The site on this SCP2 domain-containing protein from Thermocrinis posed a mixed chemical problem. Its helices presented leucine and isoleucine side chains next to glutamine, arginine and glutamate, so a binder had to cover a greasy patch while accommodating polar and charged neighbours.

Target sequence: MLKATSEDIKIELRALAHKLEEGHREKLTKISPPILVAIELPHSFEKVLFLVGEGKIKEVHQEDISDSKIYLGYREFKRLLEKPQRILQYIASGRVRIKGDLRRVLSSLEVLSE

Starting minibinder, 79 residues: NKFWDDYSYDAGKSWRGVSGRLRKLEEEDVRLYREVLEKYPDASPEVIKREIDKLDRVIVKRYFRLMFSVVDEMEEEEQ

Predicted complex (target, then binder):
């Protein structure tokens, strides 16, 4: 078993969400209202959804919980954790997609980048 | 989302224009990184890393400023 399954990826993403929540609590309190981050799994049409802001990163199961949304693949998410500078190139190329209040989403990303 | 989807079709040109401006900034960034390495030829790896980290933060801020100016342009066009 050299390749991660969808379940292995979901477990990893939940662990990362907890780690990022603890490590970035103060930045997360500056993000209000929360934004939705949808991470698209490889080799399936599944997504894992996180509501990010107000001091928390919570897994949710409905996309319409926020009007401000970010969509990206699992692979792009992992590369952004390594080098956040890629975010703007990914937005410009359509690899990261933003729906809703674009200014609010970019402001939230800027806070997280500090 | 209709707003973003509609804009993405027409703004494909605008977003590609942003890609051109972003590419120019990236070319400048290569020169800035090179200048750090040339300025500190005898510095320890830790000093070089510290200076590169500082430059990374400046570069990221410049990229966000570009993206906010693009948002301003988009909002003006919607008027």
């Amino acid at each position: 078993m050299l390749k991660a399954t969808s379940e292995d990826i979901k477990i990893e993403l939940r662990a990362l969400a907890h780690k990022l929540e603890e490590g970035h609590r103060e930045k997360l309190t500056k993000i209000s209202p929360p934004i939705l981050v949808a991470i698209e799994l490889p080799h399936s049409f599944e997504k894992v959804l996180f509501l990010v802001g107000e001091g928390k990163i919570k897994e949710v199961h409905q996309e319409d919980i926020s009007d401000s949304k970010i969509y990206l693949g699992y692979r792009e998410f992992k590369r952004l954790l390594e080098k956040p500078q890629r975010i703007l190139q990914y937005i410009a190329s359509g690899r990261v997609r933003i729906k809703g209040d674009l200014r609010r989403v970019l402001s939230s990303l800027e806070v997280l980048s500090e | 989302n209709k707003f973003w989807d509609d804009y993405s079709y027409d703004a494909g040109k605008s977003w590609r224009g942003v890609s051109g401006r972003l590419r120019k900034l990236e070319e400048e960034d290569v020169r800035l990184y090179r200048e750090v390495l040339e300025k500190y030829p005898d510095a320890s790896p830790e000093v070089i890393k510290r200076e590169i980290d500082k430059l990374d933060r400046v570069i990221v801020k410049r990229y966000f400023r570009l993206m906010f100016s693009v948002v301003d342009e988009m909002e003006e066009e919607e008027q």

Nothing was measured in the laboratory: all structures were predicted, and each effect was judged computationally from the modelled interface.

At the start, the binder's third helix laid Tyr63, Phe64, Met67, Phe68 and Val71 across a patch that included target Leu88, Leu102, Leu106 and Leu109, while binder Asp72 and Glu75 paired with target Arg103. The second helix and the N-terminal loop added further contacts. Each mutant was made from the current lead, and its swaps were kept only if predicted binding improved.

## Mutant 1: F68S

For predicted binding to the target, F68S was detrimental. Binder Phe68 had rested against target Leu106 and Ser107, whereas serine only grazed target Arg103. The small polar side chain probably left the leucine uncovered.

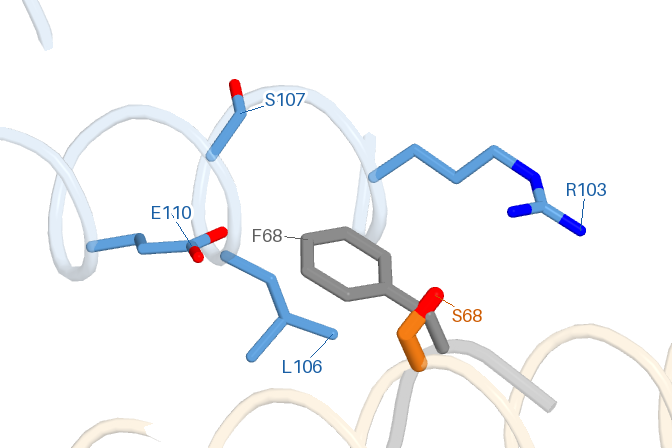
F68S is shown near target Arg103, Leu106, Ser107 and Glu110, with the old side chain gray, the new one orange and target residues blue. Dashes in these pictures mark polar contacts in a single prediction; the description keeps to bonds found in a majority of the models.

## Mutant 2: F3Y+Y63I+F64M

It seemed that F3Y+Y63I+F64M left predicted affinity lower. In a shifted pose, binder Ile63 kept target Leu88 and added Gln85, while binder Met64 exchanged target Leu88 for Leu106. Binder position 3 had no lasting contact in either form. Losing the aromatic rings on the third helix may have mattered, but no swap was isolated.

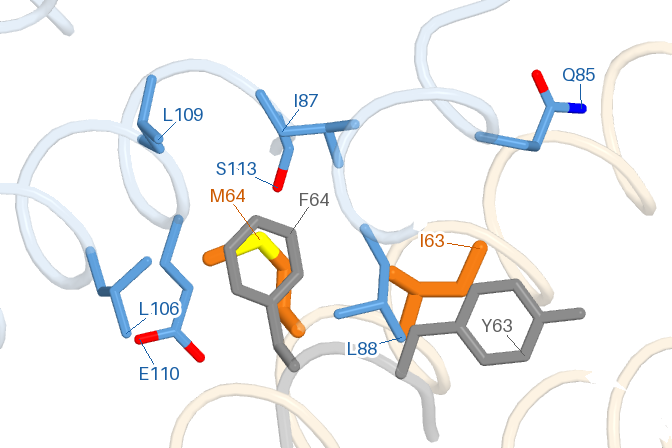
F64M and Y63I are shown with target residues including Gln85, Leu88, Leu106 and Leu109.

## Mutant 3: V58A+V60L+F68P

With V58A+V60L+F68P, modelled binding suffered severely. Binder Val60 had touched target Gln85, and binder Phe68 target Leu106 and Ser107, but the mutant could not be placed reliably. Proline was a plausible cause, since it removes the aromatic ring and lacks the backbone hydrogen-bond donor that a helix needs.

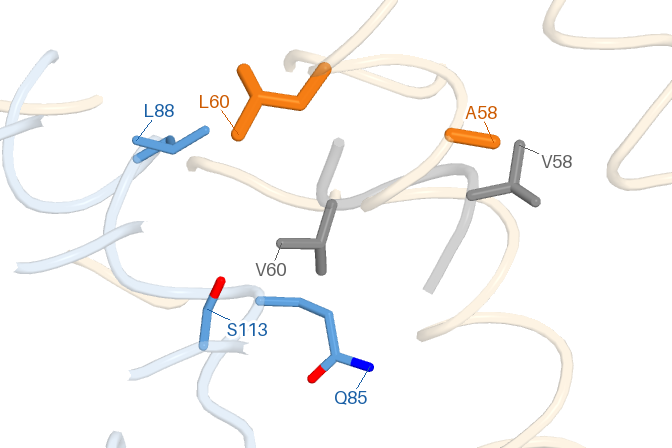
V60L and V58A are overlaid on the earlier design's pose, beside target Gln85, Leu88 and Ser113.

## Mutant 4: W15N

Binding was predicted for W15N, and the result was approximate parity with the current lead. Binder Trp15, in the second helix, had leaned on target Ile91, while asparagine held no stable contact. The pose moved, bringing binder Phe64 onto target Ile87 and binder Met74 onto target Leu102, which may have compensated.

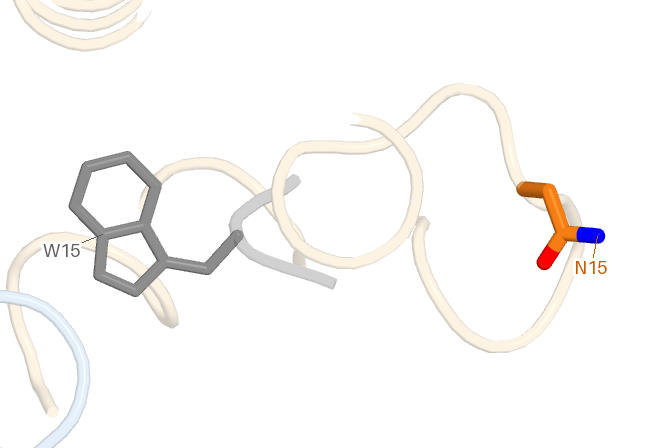
W15N is shown with the old binder overlaid on the new pose and no target residue close enough to draw.

## Mutant 5: D5Q+S19Y+M74W

Computed against the current lead, D5Q+S19Y+M74W was essentially flat for binding. The larger binder Tyr19 and Trp74 turned glancing contacts with target Ala92 and Leu102, respectively, into packing, while binder position 5 lost its faint touch on target Lys99. The added aromatic bulk brought no net benefit in this combination.

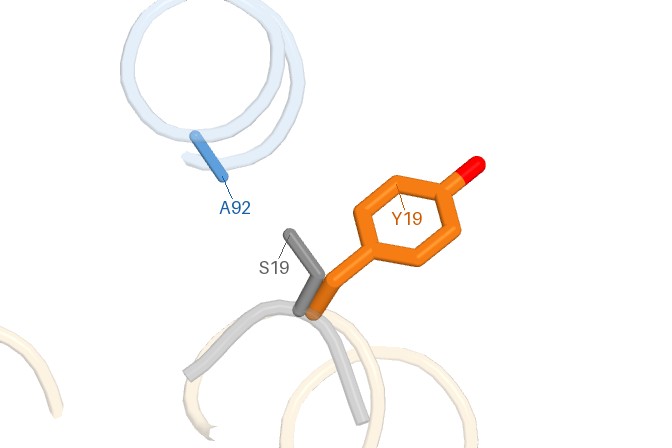
S19Y is shown beside target Ala92.

## Mutant 6: W4L

As far as predicted binding went, W4L was neutral. Trp4, in the binder's N-terminal loop, had lain against target Lys99, and leucine found no lasting partner. That contact apparently contributed little in the starting pose.

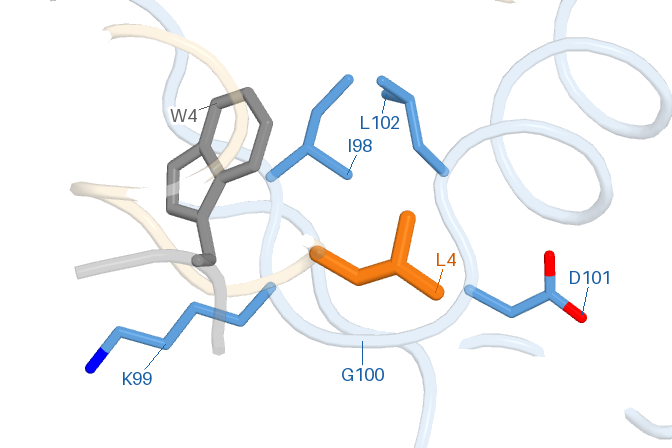
W4L is shown beside the target stretch from Ile98 to Leu102.

## Mutant 7: Y7P+S8T+F64Y

It appeared that Y7P+S8T+F64Y left predicted affinity higher, and this mutant became the current lead. Binder Tyr64 preserved the ring's packing against target Leu88, Leu109 and Glu110 and added a hydrogen bond to the Leu109 backbone. In the first helix, binder Thr8 reached target Gly100, while position 7 remained unengaged. Binder Met74 also settled on target Leu102.

Tyrosine plausibly suited this spot because its ring covers nonpolar side chains while its hydroxyl can satisfy an exposed backbone group. The gain could not, however, be assigned to any single swap.

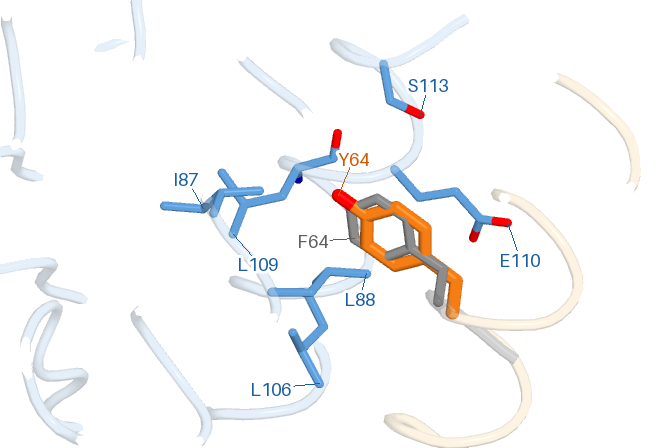
F64Y is shown with target residues including Leu88, Leu109 and Glu110.

## Mutant 8: Y64L

With Y64L, predicted binding suffered heavily. Binder Leu64 retained target Glu110 but lost Leu88, Leu109 and the backbone hydrogen bond. The pose shifted, and binder Met74 left target Leu102. Hydrophobicity alone seemed insufficient here, as leucine has neither the reach nor the hydroxyl of tyrosine.

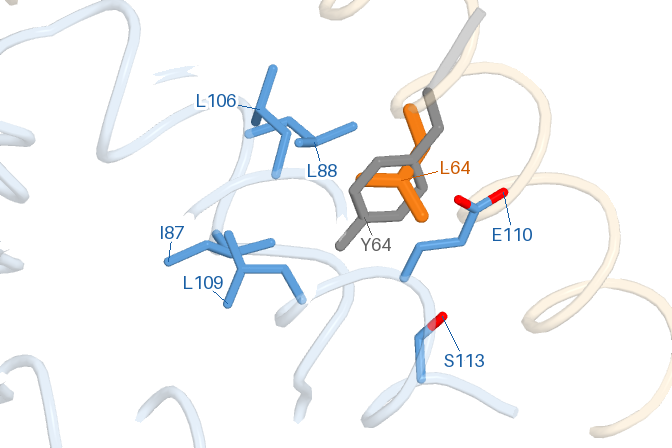
Y64L is shown among target residues including Leu88, Leu109 and Glu110.

## Mutant 9: E75M

Binding was modelled for E75M, and the result was a loss relative to the current lead. Binder Glu75, late in the third helix, had formed a salt bridge with target Arg103, whereas methionine made no persistent contact. The negative charge was probably what made this position useful.

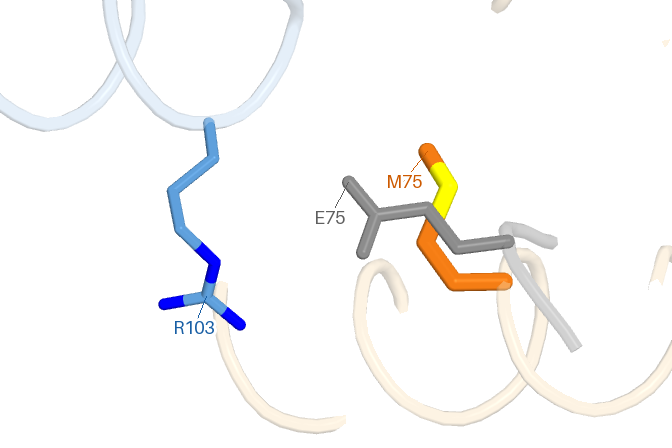
E75M is shown beside target Arg103.

## Mutant 10: F68V

Computed against the current lead, F68V was strongly negative for binding. Binder Val68 still met target Leu106 but no longer Ser107. Binder Tyr64 picked up target Leu106, and binder Met74 lost target Leu102. Together with F68S, this suggested a need for a large side chain, although valine's modest helix propensity may also have counted.

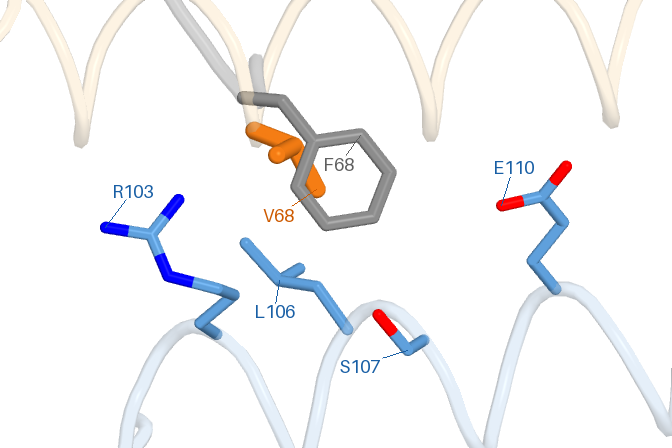
F68V is shown with target Arg103, Leu106, Ser107 and Glu110.

## Mutant 11: Y64H

For expected binding to the target, Y64H was highly detrimental. Binder His64 stayed against target Leu109 and Glu110 but gave up Leu88 and the backbone hydrogen bond. The pose changed, and binder Met74 again left target Leu102. A smaller, more polar ring apparently could not span the space as tyrosine had.

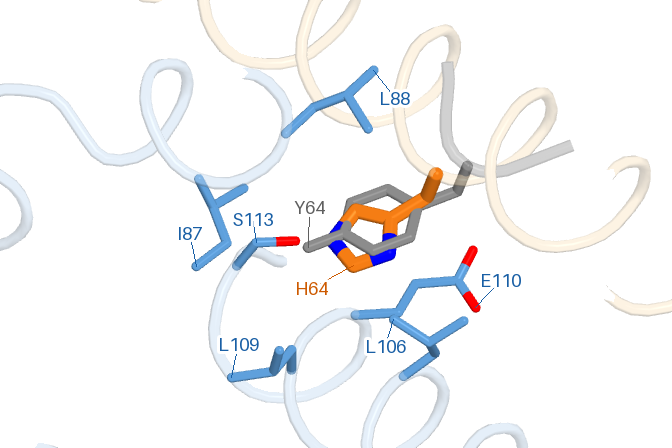
Y64H is shown with target residues including Leu88, Leu109 and Glu110.

## Mutant 12: M67I

It seemed that M67I left predicted affinity about where it was. Binder Ile67 kept target Leu88 and Leu106 but lost Ile91. As the pose adjusted, binder Trp4 and Val18 gained packing and binder Leu22 and Met74 lost some. Another hydrophobic residue of similar size thus appeared acceptable at this third-helix position.

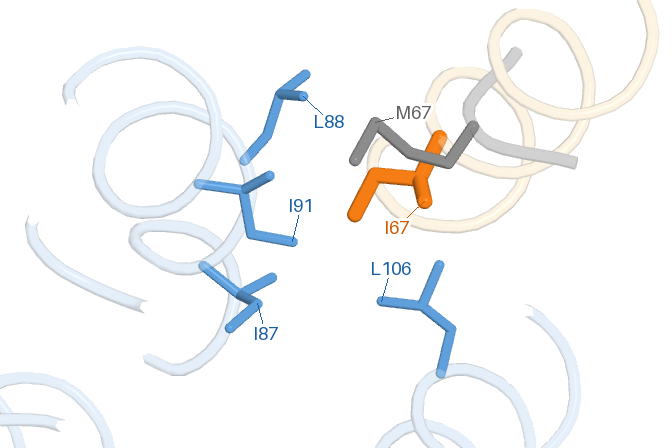
M67I is shown with target Ile87, Leu88, Ile91 and Leu106.

## Mutant 13: W15A+V18M+D72Y

With W15A+V18M+D72Y, computed binding suffered greatly, and no dependable pose emerged. In the current lead, binder Trp15 had covered target Ile91 and Leu102, binder Val18 had met target Ala92, and binder Asp72 had paired with target Arg103. Removing a large ring and a salt bridge together may have been too much, but their shares could not be separated.

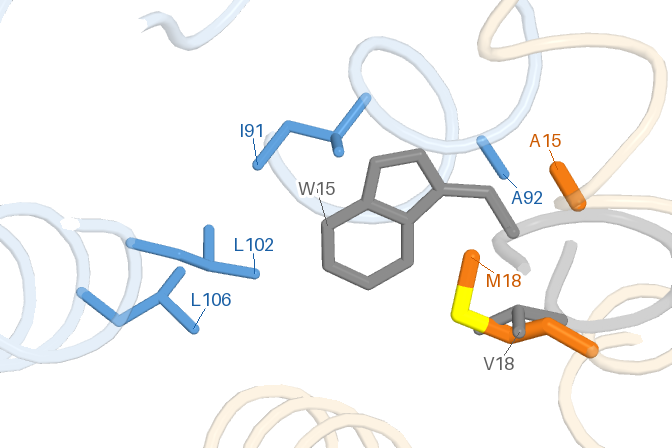
W15A and V18M are shown with target Ile91, Ala92, Leu102 and Leu106.

## Mutant 14: Y9Q

Binding was predicted for Y9Q, and the result was a gain over the current lead, which it replaced. Neither tyrosine nor glutamine at this first-helix position held a lasting target contact. The pose shifted, however: binder Asn1 packed against and hydrogen-bonded to target Asp101, and binder Phe3 reached target Asp67. The benefit was presumably indirect, and the contacts did not explain how the swap caused the rearrangement.

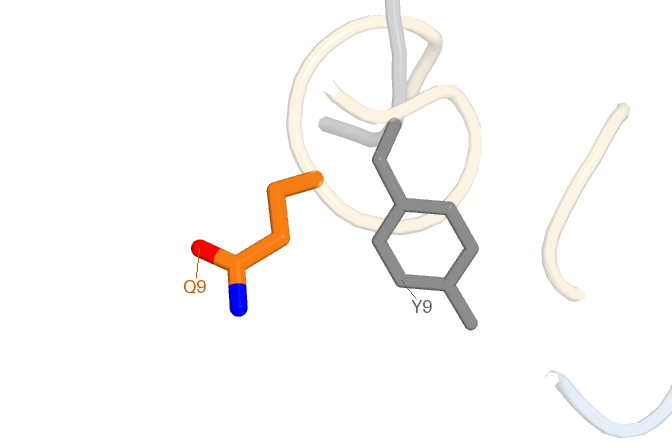
Y9Q is shown with the old binder overlaid on the new pose and no target residue near enough to draw.

## Mutant 15: E26L

Computed against the current lead, E26L was negative for binding. Binder Glu26, in the second helix, had hydrogen-bonded to target Gln89, which a leucine side chain cannot do. The shifted binder gained contacts with target Gln85, but its N-terminus lost several, including the hydrogen bond to target Asp101. A polar partner for Gln89 may have helped hold the pose.

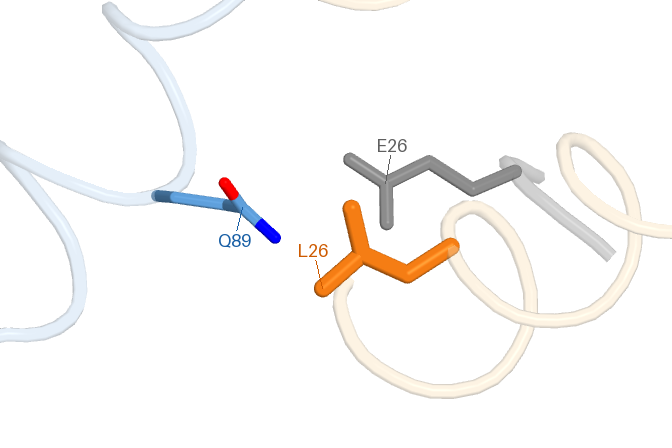
E26L is shown beside target Gln89.

## Mutant 16: V60L+Y63F+Y64L

As far as modelled binding went, V60L+Y63F+Y64L was detrimental. In an altered pose, binder Leu60 lay against target Pro84, Gln85 and Ser113, and binder Phe63 against target Ile87, Leu88 and Ile91, where their predecessors had made only light contact. Binder Leu64 kept just target Glu110, and some N-terminal contacts disappeared. Given its earlier effect alone, Y64L was the likeliest liability.

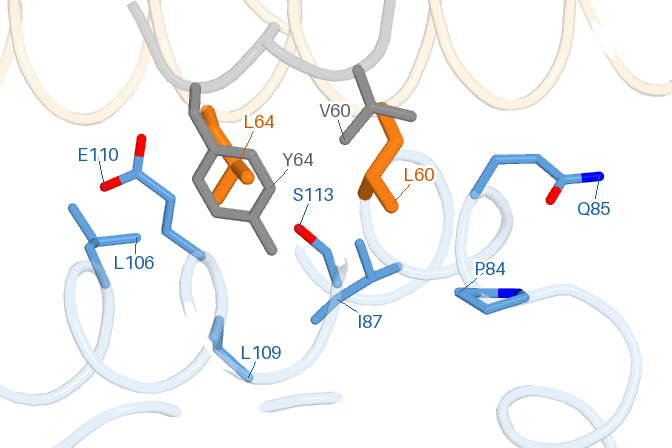
Y64L and V60L are shown with target residues including Pro84, Gln85, Leu109 and Glu110.

## Mutant 17: V60L

It appeared that V60L alone left predicted affinity roughly unchanged. Binder Leu60 rested on target Gln85, which valine had only brushed, while binder Trp4 lost target Leu102. This tolerance suggested that the earlier losses involving V60L arose from the accompanying swaps.

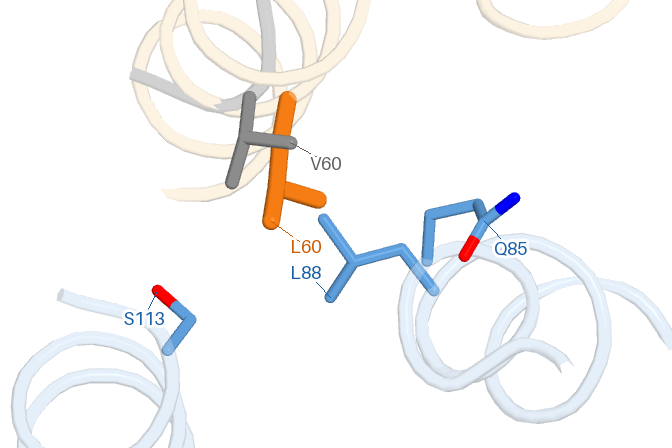
V60L is shown with target Gln85, Leu88 and Ser113.

## Mutant 18: G20R+Y63F+L66F

With G20R+Y63F+L66F, predicted binding suffered badly. Binder Phe63 pressed on target Leu88 and Ile91, where tyrosine had skimmed Leu88 and Gln89. Binder positions 20 and 66 had no stable target contact before or after. The pose moved, and binder Asn1 and Phe3 lost target Asp101 and Asp67, respectively. The contacts did not reveal which swap was responsible.

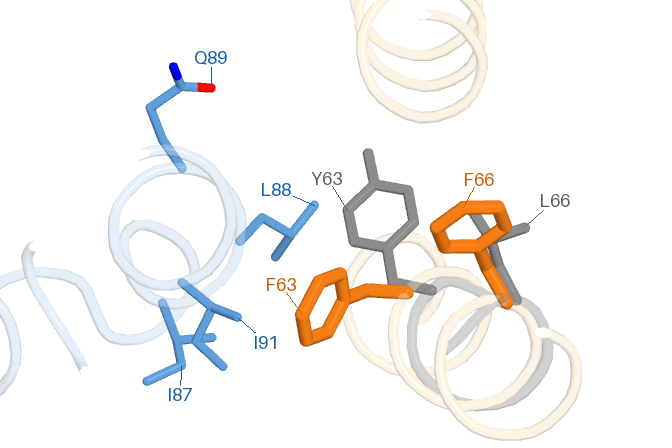
Y63F and L66F are shown with target Ile87, Leu88, Gln89 and Ile91.

## Mutant 19: D56E+Y63F+F68L

Computed against the current lead, D56E+Y63F+F68L was strongly negative for binding. Binder Glu56 gained a hydrogen bond to target Gln85, and binder Phe63 covered target Ile87, Leu88 and Ile91. Binder Leu68, however, lost target Ser107, and the shifted N-terminus lost contacts with target Asp101 and Asp67. The result fitted a preference for Phe68 in the binder, though Y63F had also accompanied a displaced pose each time it appeared.

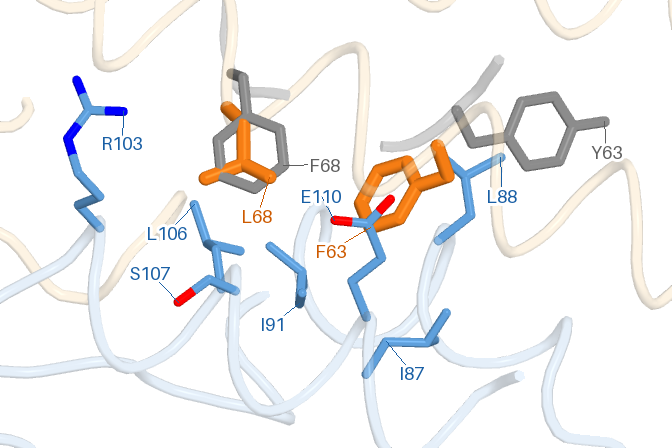
F68L and Y63F are shown with target residues including Leu88, Ile91, Leu106 and Ser107.

## The final design and what the predictions favored

The best design overall was mutant 14, which carried Y7P+S8T+Y9Q+F64Y. Its predicted binding was far better than that of the start, and its interface was modelled with confidence.

Final sequence: NKFWDDPTQDAGKSWRGVSGRLRKLEEEDVRLYREVLEKYPDASPEVIKREIDKLDRVIVKRYYRLMFSVVDEMEEEEQ

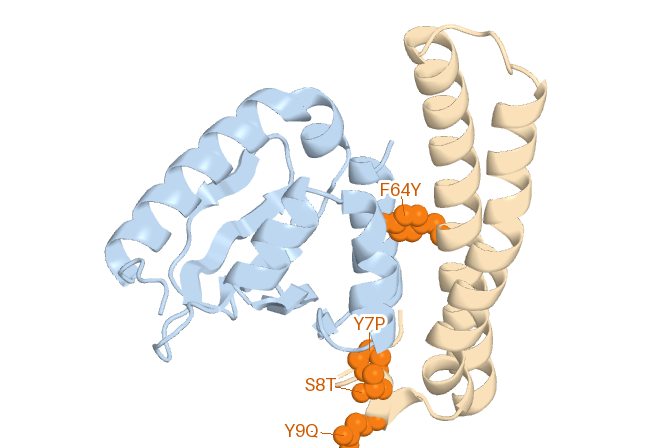
The whole final complex is shown with the target pale blue, the binder pale orange and side chains that differ from the start as orange spheres.

The predictions favored a binder whose third helix set large aromatic side chains on the target's leucines. Binder position 64 did best as tyrosine, spanning target Leu88, Leu109 and Glu110 and bonding to the Leu109 backbone. Binder position 68 did best as phenylalanine, over target Arg103, Leu106 and Ser107. Binder Met67, Val71 and Met74 completed the hydrophobic face, with isoleucine tolerated at 67.

Around that face, the predictions favored matched polar partners, notably binder Glu75 for target Arg103 and binder Glu26 for target Gln89. Binder Asp72 and Arg65 also formed salt bridges, with target Arg103 and Glu110 respectively, though neither was tested alone. The best pose laid the binder's N-terminus along target Gly100, Asp101 and Leu102, with a backbone hydrogen bond between binder Trp4 and target Gly100.

The changes to avoid, by these predictions, were smaller side chains at binder positions 64 and 68, nonpolar replacements at 26 and 75, and probably proline within the third helix. Extra contact near target Gln85 and Ile87 did not make up for losses at the aromatic anchors or the binder's N-terminus.